The target was a methyltransferase domain-containing protein from Flaviaesturariibacter.

Target sequence: MPMPLTPTTLVVAGRTISLLLPDAGWVERSYRAQLEAGERPELPYWSRLWPAAHALAAWLSSHPHWTEGKDVLELAAGIGLPSLLVAPSARSVTGSDYLPEAVNLLQRNAEQLGLTNYDARLLDWNALPPHTRADVLLLSDVNYAPAAFPALQEVLRRFLAQGTVVLLATPQRIMGAPFIDALRSSVREMEETEVGGTPVSLYRLEGALR

Starting binder: MPEEILEEFLEKVKDIEEEVLEHASPNPLDAYEEFDDKLDEVFKEFLASFDEESYAEAVAKANEILEEFEEKLRER

Predicted structure:
Amino acid sequence: MPMPLTPTTLVVAGRTISLLLPDAGWVERSYRAQLEAGERPELPYWSRLWPAAHALAAWLSSHPHWTEGKDVLELAAGIGLPSLLVAPSARSVTGSDYLPEAVNLLQRNAEQLGLTNYDARLLDWNALPPHTRADVLLLSDVNYAPAAFPALQEVLRRFLAQGTVVLLATPQRIMGAPFIDALRSSVREMEETEVGGTPVSLYRLEGALR
Amino acid sequence: MPEEILEEFLEKVKDIEEEVLEHASPNPLDAYEEFDDKLDEVFKEFLASFDEESYAEAVAKANEILEEFEEKLRER
């Protein structure tokens, strides 16, 4: 059964972008149908635009030089608003998620936006191909599960050691603080903002972790 | 007493978990977001009362509860 998608106009820092978003009711019913079939699906986080992703996209819009002409990678992209937004001015963009449904949606949005430099890929940060590279790495809402922090920190260590600039957005959650604390030596810029009542911290990371 | 603060924190977290599960939205993301928001609010309430050790234990225990909450949503 195909996933119904609704064209939705989003406003990001005074700019508009139209994205196909999945119907929330359908996603809920699909999740429940999988449970009834005896499967154990992940919660469908990928199906919603979260405040941190919106904040990151807005931050990128106010700093176009960070991604202009660059090779950009987004991990755990979900809807992919940050990477889709910067693609027209980037050299190349890889939008990625470990869930096939999210990758399909990234591809559909890249196609409907006419983005010829956008590649939607199935990537798992726990098993990244060893030569994965980018000038810029985009991450939003990736520090909500402390059990994942060691693996994600190792991924960031690898990219930062290669000279990659990491742009990270996270909601201001107490449980997420240890992840950020481990990255302190590479923080070059930090901003705070609010999206829909949710406080969000924005970090630009550069240089090898100490 | 740090042990008393931690016990009070965890009791409040479990009370919130039970409340959200009982009244949970049919949408699993809405239910998760509601619990996560309330959990963060309880953390902020107790933050000044924790010492370093009780804070670390509170984070570890809350993470376990949040992981179990996701599974409880699947079972509902």
């Amino acid at each position: 059964m195909p996933m119904p998608l609704t064209p939705t106009t989003l406003v990001v820092a005074g700019r508009t972008i139209s994205l196909l978003l999945p119907d929330a009711g359908w996603v809920e019913r699909s999740y429940r149908a999988q449970l009834e079939a005896g499967e154990r699906p992940e919660l469908p986080y990928w199906s919603r635009l979260w405040p941190a992703a919106h904040a990151l996209a807005a931050w990128l819009s106010s700093h176009p030089h960070w991604t202009e002409g660059k090779d950009v990678l987004e991990l755990a992209a979900g809807i992919g608003l940050p990477s889709l937004l910067v693609a027209p001015s980037a050299r190349s963009v890889t939008g990625s998620d470990y869930l096939p449904e999210a990758v399909n949606l990234l591809q559909r949005n890249a196609e409907q936006l006419g983005l010829t430099n956008y590649d939607a890929r199935l990537l798992d940060w726990n098993a990244l191909p060893p030569h994965t590279r980018a000038d810029v790495l985009l991450l939003s809402d990736v520090n909500y599960a402390p059990a994942a922090f060691p693996a994600l920190q190792e991924v960031l260590r690898r990219f930062l050691a290669q000279g990659t600039v990491v742009l990270l957005a996270t909601p201001q959650r107490i449980m997420g603080a240890p992840f950020i604390d481990a990255l302190r030596s590479s923080v070059r810029e930090m901003e705070e903002t609010e999206v829909g009542g949710t406080p969000v911290s924005l970090y630009r990371l550069e240089g090898a972790l100490r | 007493m740090p042990e008393e603060i931690l016990e009070e924190f965890l009791e409040k977290v479990k009370d919130i978990e039970e409340e959200v599960l009982e009244h949970a939205s049919p949408n699993p993301l809405d239910a998760y977001e509601e619990f996560d928001d309330k959990l963060d609010e309880v953390f902020k309430e107790f933050l000044a009362s924790f010492d370093e050790e009780s804070y670390a234990e509170a984070v570890a225990k809350a993470n376990e509860i949040l992981e179990e909450f996701e599974e409880k949503l699947r079972e509902r």

All structures and all shifts in binding described here were computed, and none was measured.

Arg74Glu was predicted to bind worse than the starting design. In the binder's third helix, Arg74 had rested against target Leu35 and hydrogen-bonded to the backbone of target Pro41. Glutamate kept the Leu35 contact but cannot donate a hydrogen bond to a backbone carbonyl, which probably explained the loss.

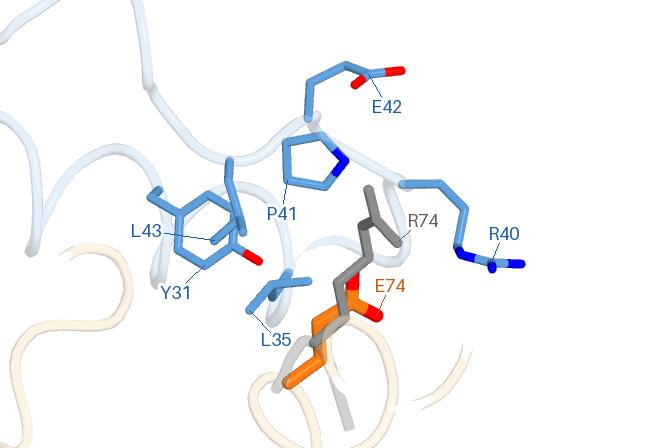
Arg74Glu, with the old side chain in gray, the new one in orange and target residues, including Leu35, Arg40 and Pro41, in blue. In every panel, a dashed line is a polar contact in that particular model; some don't hold up in repeat predictions, and the text doesn't count them.

Glu33Asp, in the second helix, left predicted affinity about the same. The shorter acid gave up a salt bridge to target Arg48 and only grazed target Trp50 and Arg173. That bridge seemed dispensable, and the parent was kept.

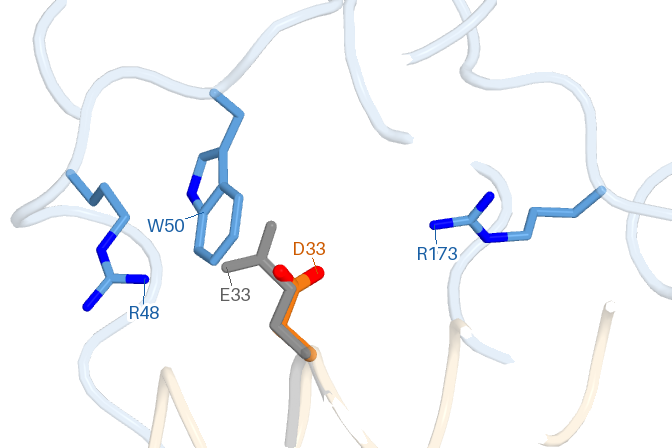
Glu33Asp with target Arg48, Trp50 and Arg173.

Pro26Leu was computed to be neutral. This binder loop position hydrogen-bonded to target Arg32 through its backbone, which leucine did just as proline had.

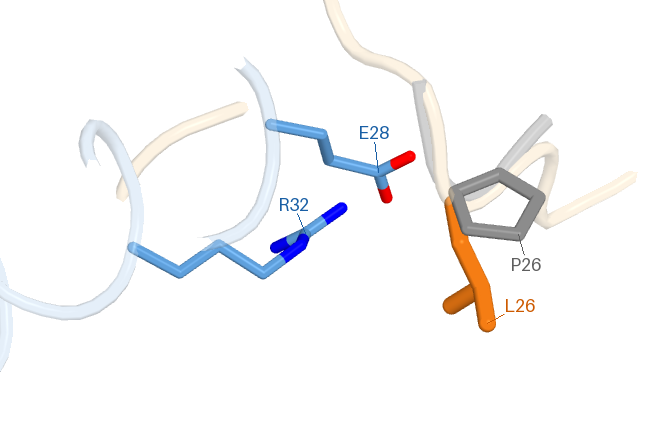
Pro26Leu near target Glu28 and Arg32.

With Asn63Asp, predicted affinity increased, and the mutant became the parent. Both side chains lay against target Pro146 from the third helix, while binder Leu66 gained a contact with target Met175. A small adjustment in how the helix sat may have helped, but the contacts did not show why the acid was preferred.

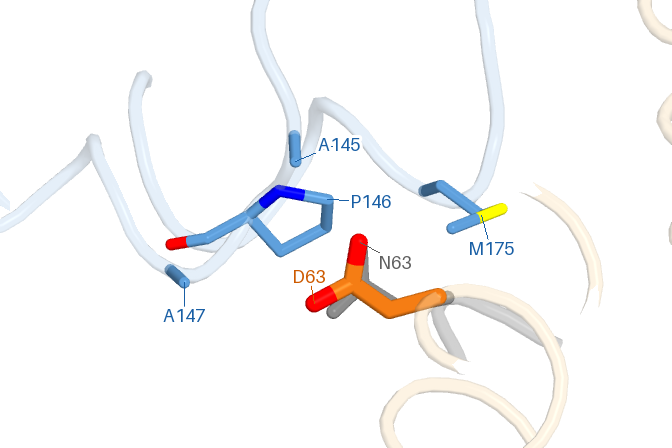
Asn63Asp with target Ala145, Pro146, Ala147 and Met175.

Pro28Ser was computed to be favorable and was carried forward. At the start of the second helix, proline had packed against target Glu28, Tyr31 and Leu43. Serine kept the Tyr31 contact and hydrogen-bonded to target Glu28 and Arg32, reaching Glu28 through its backbone as well. Proline has neither a hydroxyl nor a backbone NH, so these bonds were a likely source of the gain. Elsewhere, binder Glu33 picked up packing and a hydrogen bond with target Tyr45, and the backbone of binder Asp36 bonded to target Arg173, while binder Pro26 lost its bond to Arg32.

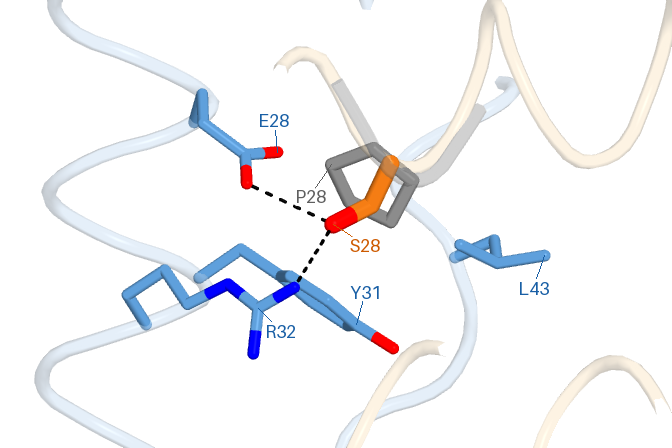
Pro28Ser with target Glu28, Tyr31, Arg32 and Leu43.

Leu66Gln made no real difference to predicted binding. The polar glutamine in the third helix hardly reached target Met175, suggesting that leucine's contact there had been worth little. Binder Asp40 formed a salt bridge with target Arg173, while the recently gained contacts of binder Glu33 and Asp36 disappeared.

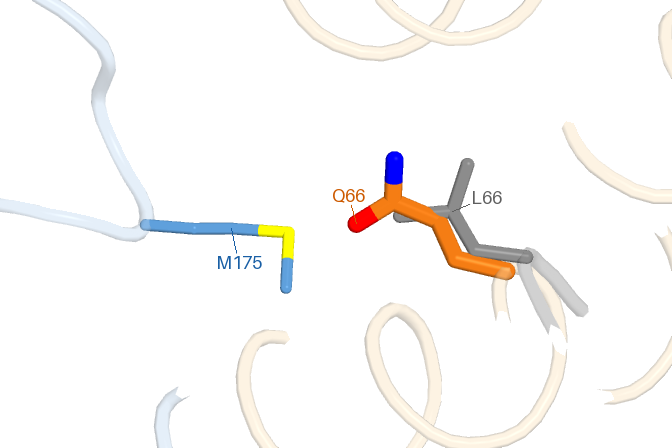
Leu66Gln beside target Met175.

Asp36Asn was predicted to bind about as well as the parent. In the second helix, aspartate had held target Arg173 by a salt bridge and a backbone hydrogen bond, whereas asparagine simply packed against it. A negative charge appeared unnecessary here.

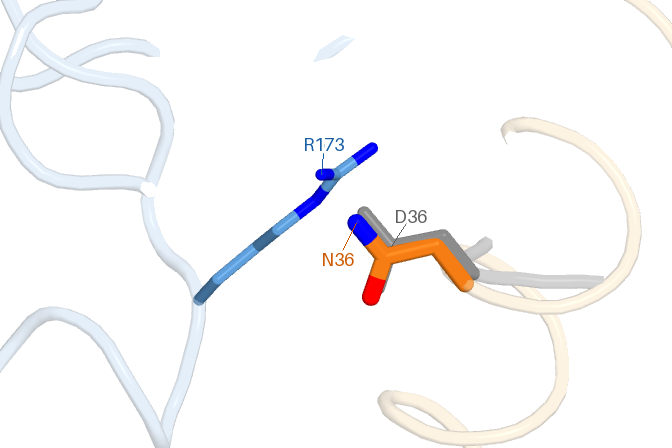
Asp36Asn beside target Arg173.

Glu18Asp + Asp36Met + Tyr55Phe + Arg74Ala was computed to be strongly unfavorable, and no reliable complex was modelled. In the parent, Glu18 in the first helix had no stable contact with the target, Asp36 paired with target Arg173, and Tyr55 lay against target Ile174. Binder Arg74 touched target Arg32, Leu35, Arg40 and Pro41. Trimming it to alanine was a plausible contributor, but the changes could not be separated.

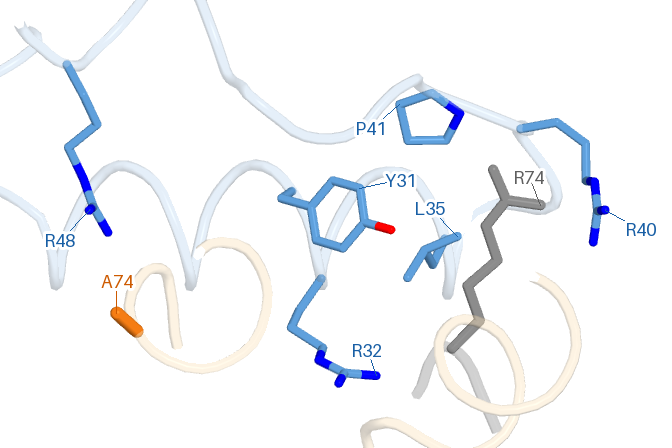
Arg74Ala overlaid on the parent's pose, with target Arg32, Leu35, Arg40 and Pro41.

Predicted affinity decreased sharply with Ser28Lys, which also had no dependable binding pose. Serine had fitted against target Tyr31 while bonding to target Glu28 and Arg32. Lysine might have paired with the glutamate, but it was probably too long for the site and would have brought a positive charge near Arg32.

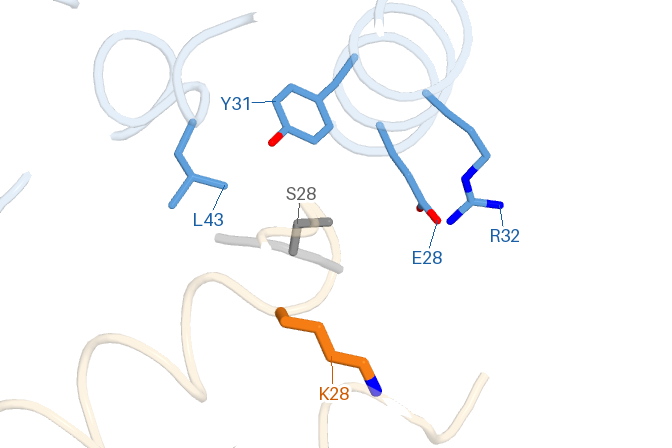
Ser28Lys with target Glu28, Tyr31, Arg32 and Leu43.

Arg74Leu was predicted to bind worse. Leucine still packed against target Leu35 but lost the hydrogen bonds to target Pro41 and Arg32. The Tyr45 contacts of binder Glu33 and the backbone bond of binder Asp36 went too. Removing a positive charge from beside target Arg40 apparently did not make up for the lost bonds.

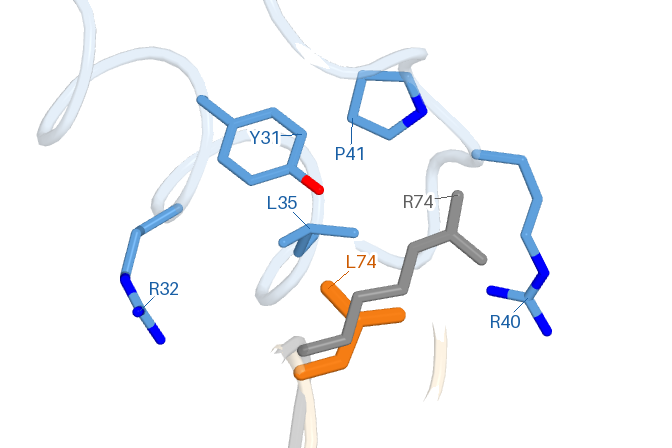
Arg74Leu with target Arg32, Leu35, Arg40 and Pro41.

For Asp36Pro, predicted affinity fell steeply, and the binder could not be placed with confidence. Since asparagine had been tolerated, losing the salt bridge to target Arg173 was an unlikely cause. Proline more probably distorted the middle of the second helix, which carried much of the interface.

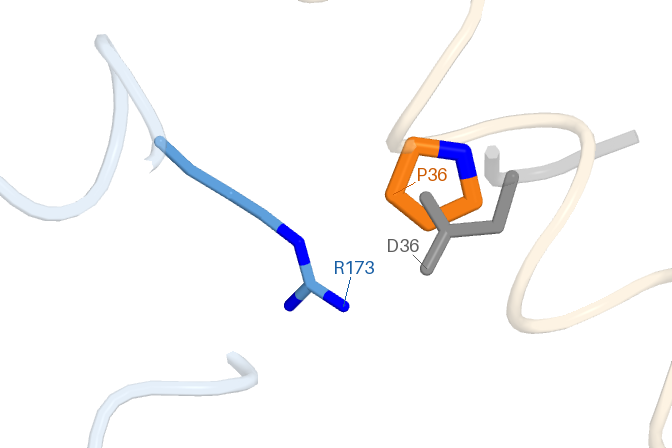
Asp36Pro beside target Arg173.

Asp37Leu was computed to be roughly neutral, so the parent stayed. The salt bridge from this second-helix position to target Arg173 vanished, and leucine found no lasting partner. Binder Glu33 again let go of target Tyr45, and binder Asp36 lost its backbone bond to Arg173. None of these contacts seemed to matter much.

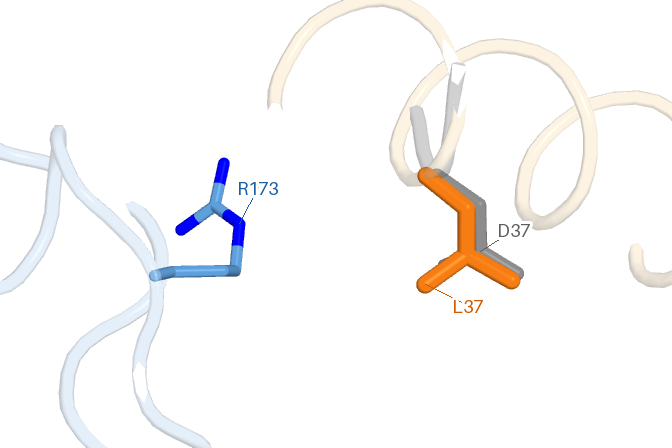
Asp37Leu near target Arg173.

Asp30Tyr was predicted to bind far worse. Early in the second helix, aspartate had formed a salt bridge with target Arg48, and tyrosine could only lean against that residue. Binder Asn27 lost its hydrogen bond to Arg48 as well, and binder Glu33 switched from target Tyr45 to a salt bridge with Arg48. This substitute did not rescue the mutant, suggesting that Arg48 was best met by a compact acid at position 30.

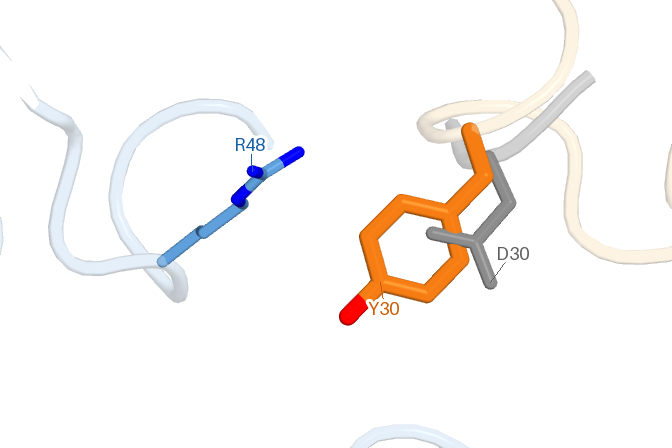
Asp30Tyr beside target Arg48.

Ser28Ala caused a large decrease in predicted affinity and left no trustworthy pose. Alanine is small, so crowding was unlikely, and the missing hydroxyl pointed to the importance of serine's bonds with target Glu28 and Arg32. The original proline had managed without a hydroxyl, perhaps because its ring offered more packing and rigidity.

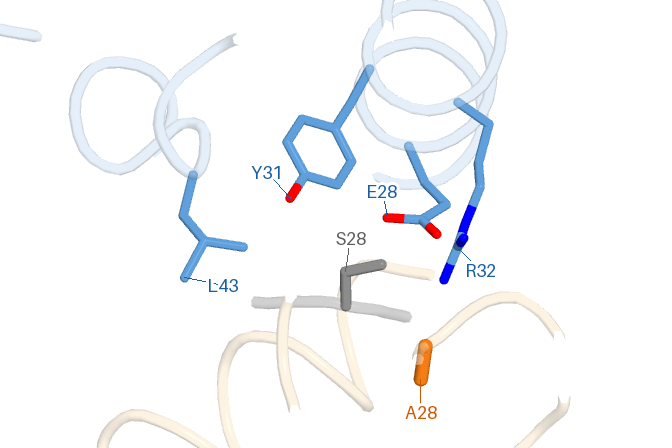
Ser28Ala overlaid on the parent's pose, with target Glu28, Tyr31, Arg32 and Leu43.

Arg74Phe was computed to be unfavorable. The ring contacted target Leu35 but made no hydrogen bond to target Pro41 or Arg32, and binder Glu33 came off target Tyr45. Acidic, aliphatic and aromatic replacements had now all kept Leu35 and lost the Pro41 bond, which suggested that arginine's value lay in its long reach as a hydrogen-bond donor.

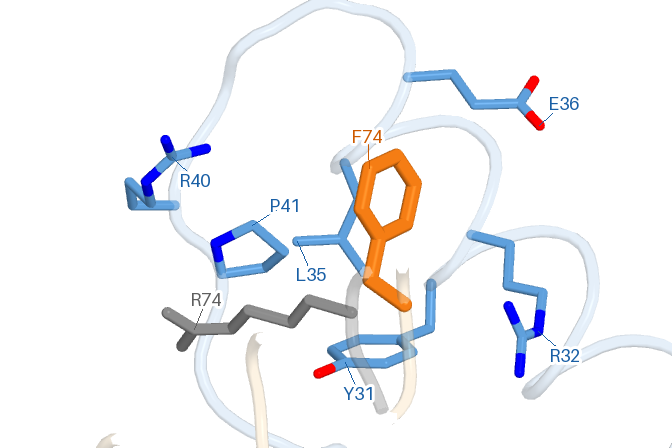
Arg74Phe with target Arg32, Leu35, Arg40 and Pro41.

Tyr32Trp + Asp36Met + Tyr55Phe + Glu70Ile was predicted to bind better and became the parent. In the second helix, Trp32 kept tyrosine's contacts with target Leu43 and Tyr45, extended to target Trp50 and Tyr144, and hydrogen-bonded to Tyr45. Met36 traded polar bonds with target Arg173 for packing against Arg173 and Met175. In the third helix, Phe55 added target Pro178 to its Ile174 contact, and Ile70 put a nonpolar side chain against target Leu43.

Nearby, binder Leu39 met target Met175, binder Val59 met target Pro146, and binder Glu33 left target Tyr45 and Trp50 for a salt bridge with Arg48. Broader hydrophobic coverage probably drove the gain, though no single change could be credited. Asp36Met and Tyr55Phe had also appeared in the earlier combined mutant, so their presence alone did not account for its poor result.

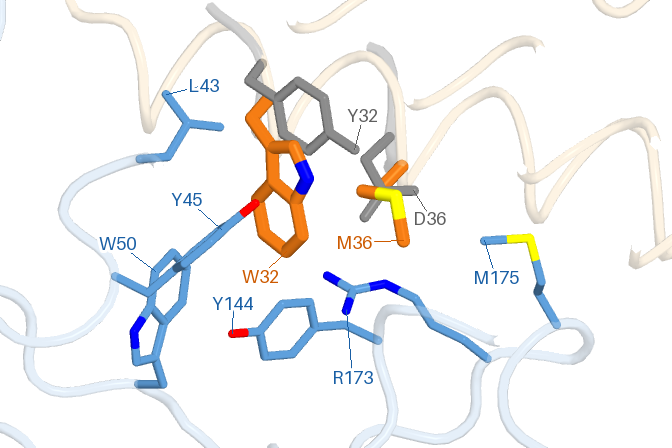
Tyr32Trp and Asp36Met with target Leu43, Tyr45, Trp50, Tyr144, Arg173 and Met175.

With Asp40Val, predicted affinity decreased greatly and no convincing complex emerged. From the second helix, aspartate had packed against target Arg173 and hydrogen-bonded to the backbone of target Ile174. Valine's side chain cannot make that bond, and its branched shape suits helices poorly. Either could have contributed.

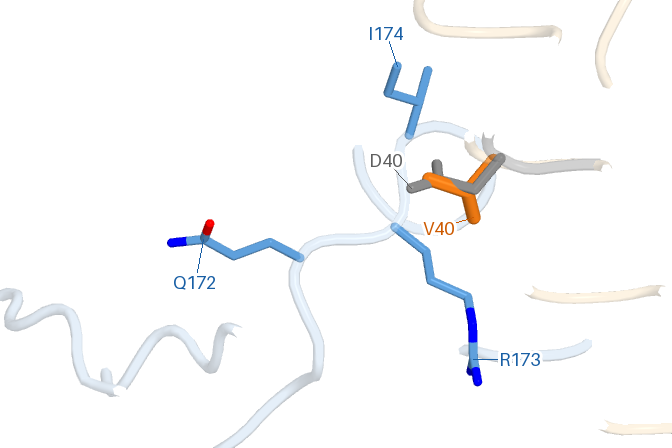
Asp40Val overlaid on the parent's pose, with target Gln172, Arg173 and Ile174.

The best design therefore carried Pro28Ser + Tyr32Trp + Asp36Met + Tyr55Phe + Asn63Asp + Glu70Ile. It was predicted to bind far better than the starting design, with a confidently modelled interface in which binder Asp63 also hydrogen-bonded to the backbone of target Ala147.

Final binder: MPEEILEEFLEKVKDIEEEVLEHASPNSLDAWEEFMDKLDEVFKEFLASFDEESFAEAVAKADEILEEFIEKLRER

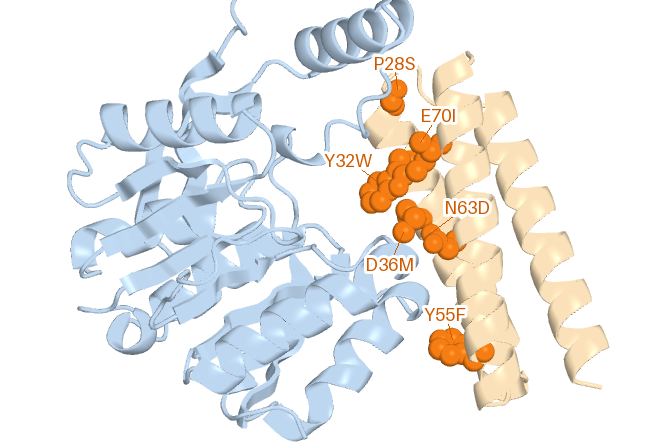
The whole final complex, with the target in pale blue, the binder in pale orange and side chains that differ from the start as orange spheres.

Overall, the predictions favored a few well-placed polar side chains around a hydrophobic face. The binder's polar anchors were a small hydroxyl at 28 for target Glu28 and Arg32, aspartate at 30 for target Arg48, aspartate at 40 for the backbone of target Ile174, and arginine at 74 for the backbone of target Pro41. Aspartate was also preferred to asparagine at 63.

The hydrophobic face covered two target patches. Binder Leu29, Trp32 and Ile70 lay on the one formed by Leu43, Tyr45, Trp50 and Tyr144, while binder Met36, Leu39, Phe43, Leu47 and Phe55 lay on the one around Ile174, Met175 and Pro178. The changes on this face were favored as a group, and its other residues were not varied.

Binder positions 26 and 66 tolerated the changes tried, and the salt bridges from 33, 36 and 37 could each be given up. The predictions argued against proline in the middle of the second helix, lysine or alanine at 28, and trading the hydrogen bonds or salt bridge at 30, 40 or 74 for nonpolar packing.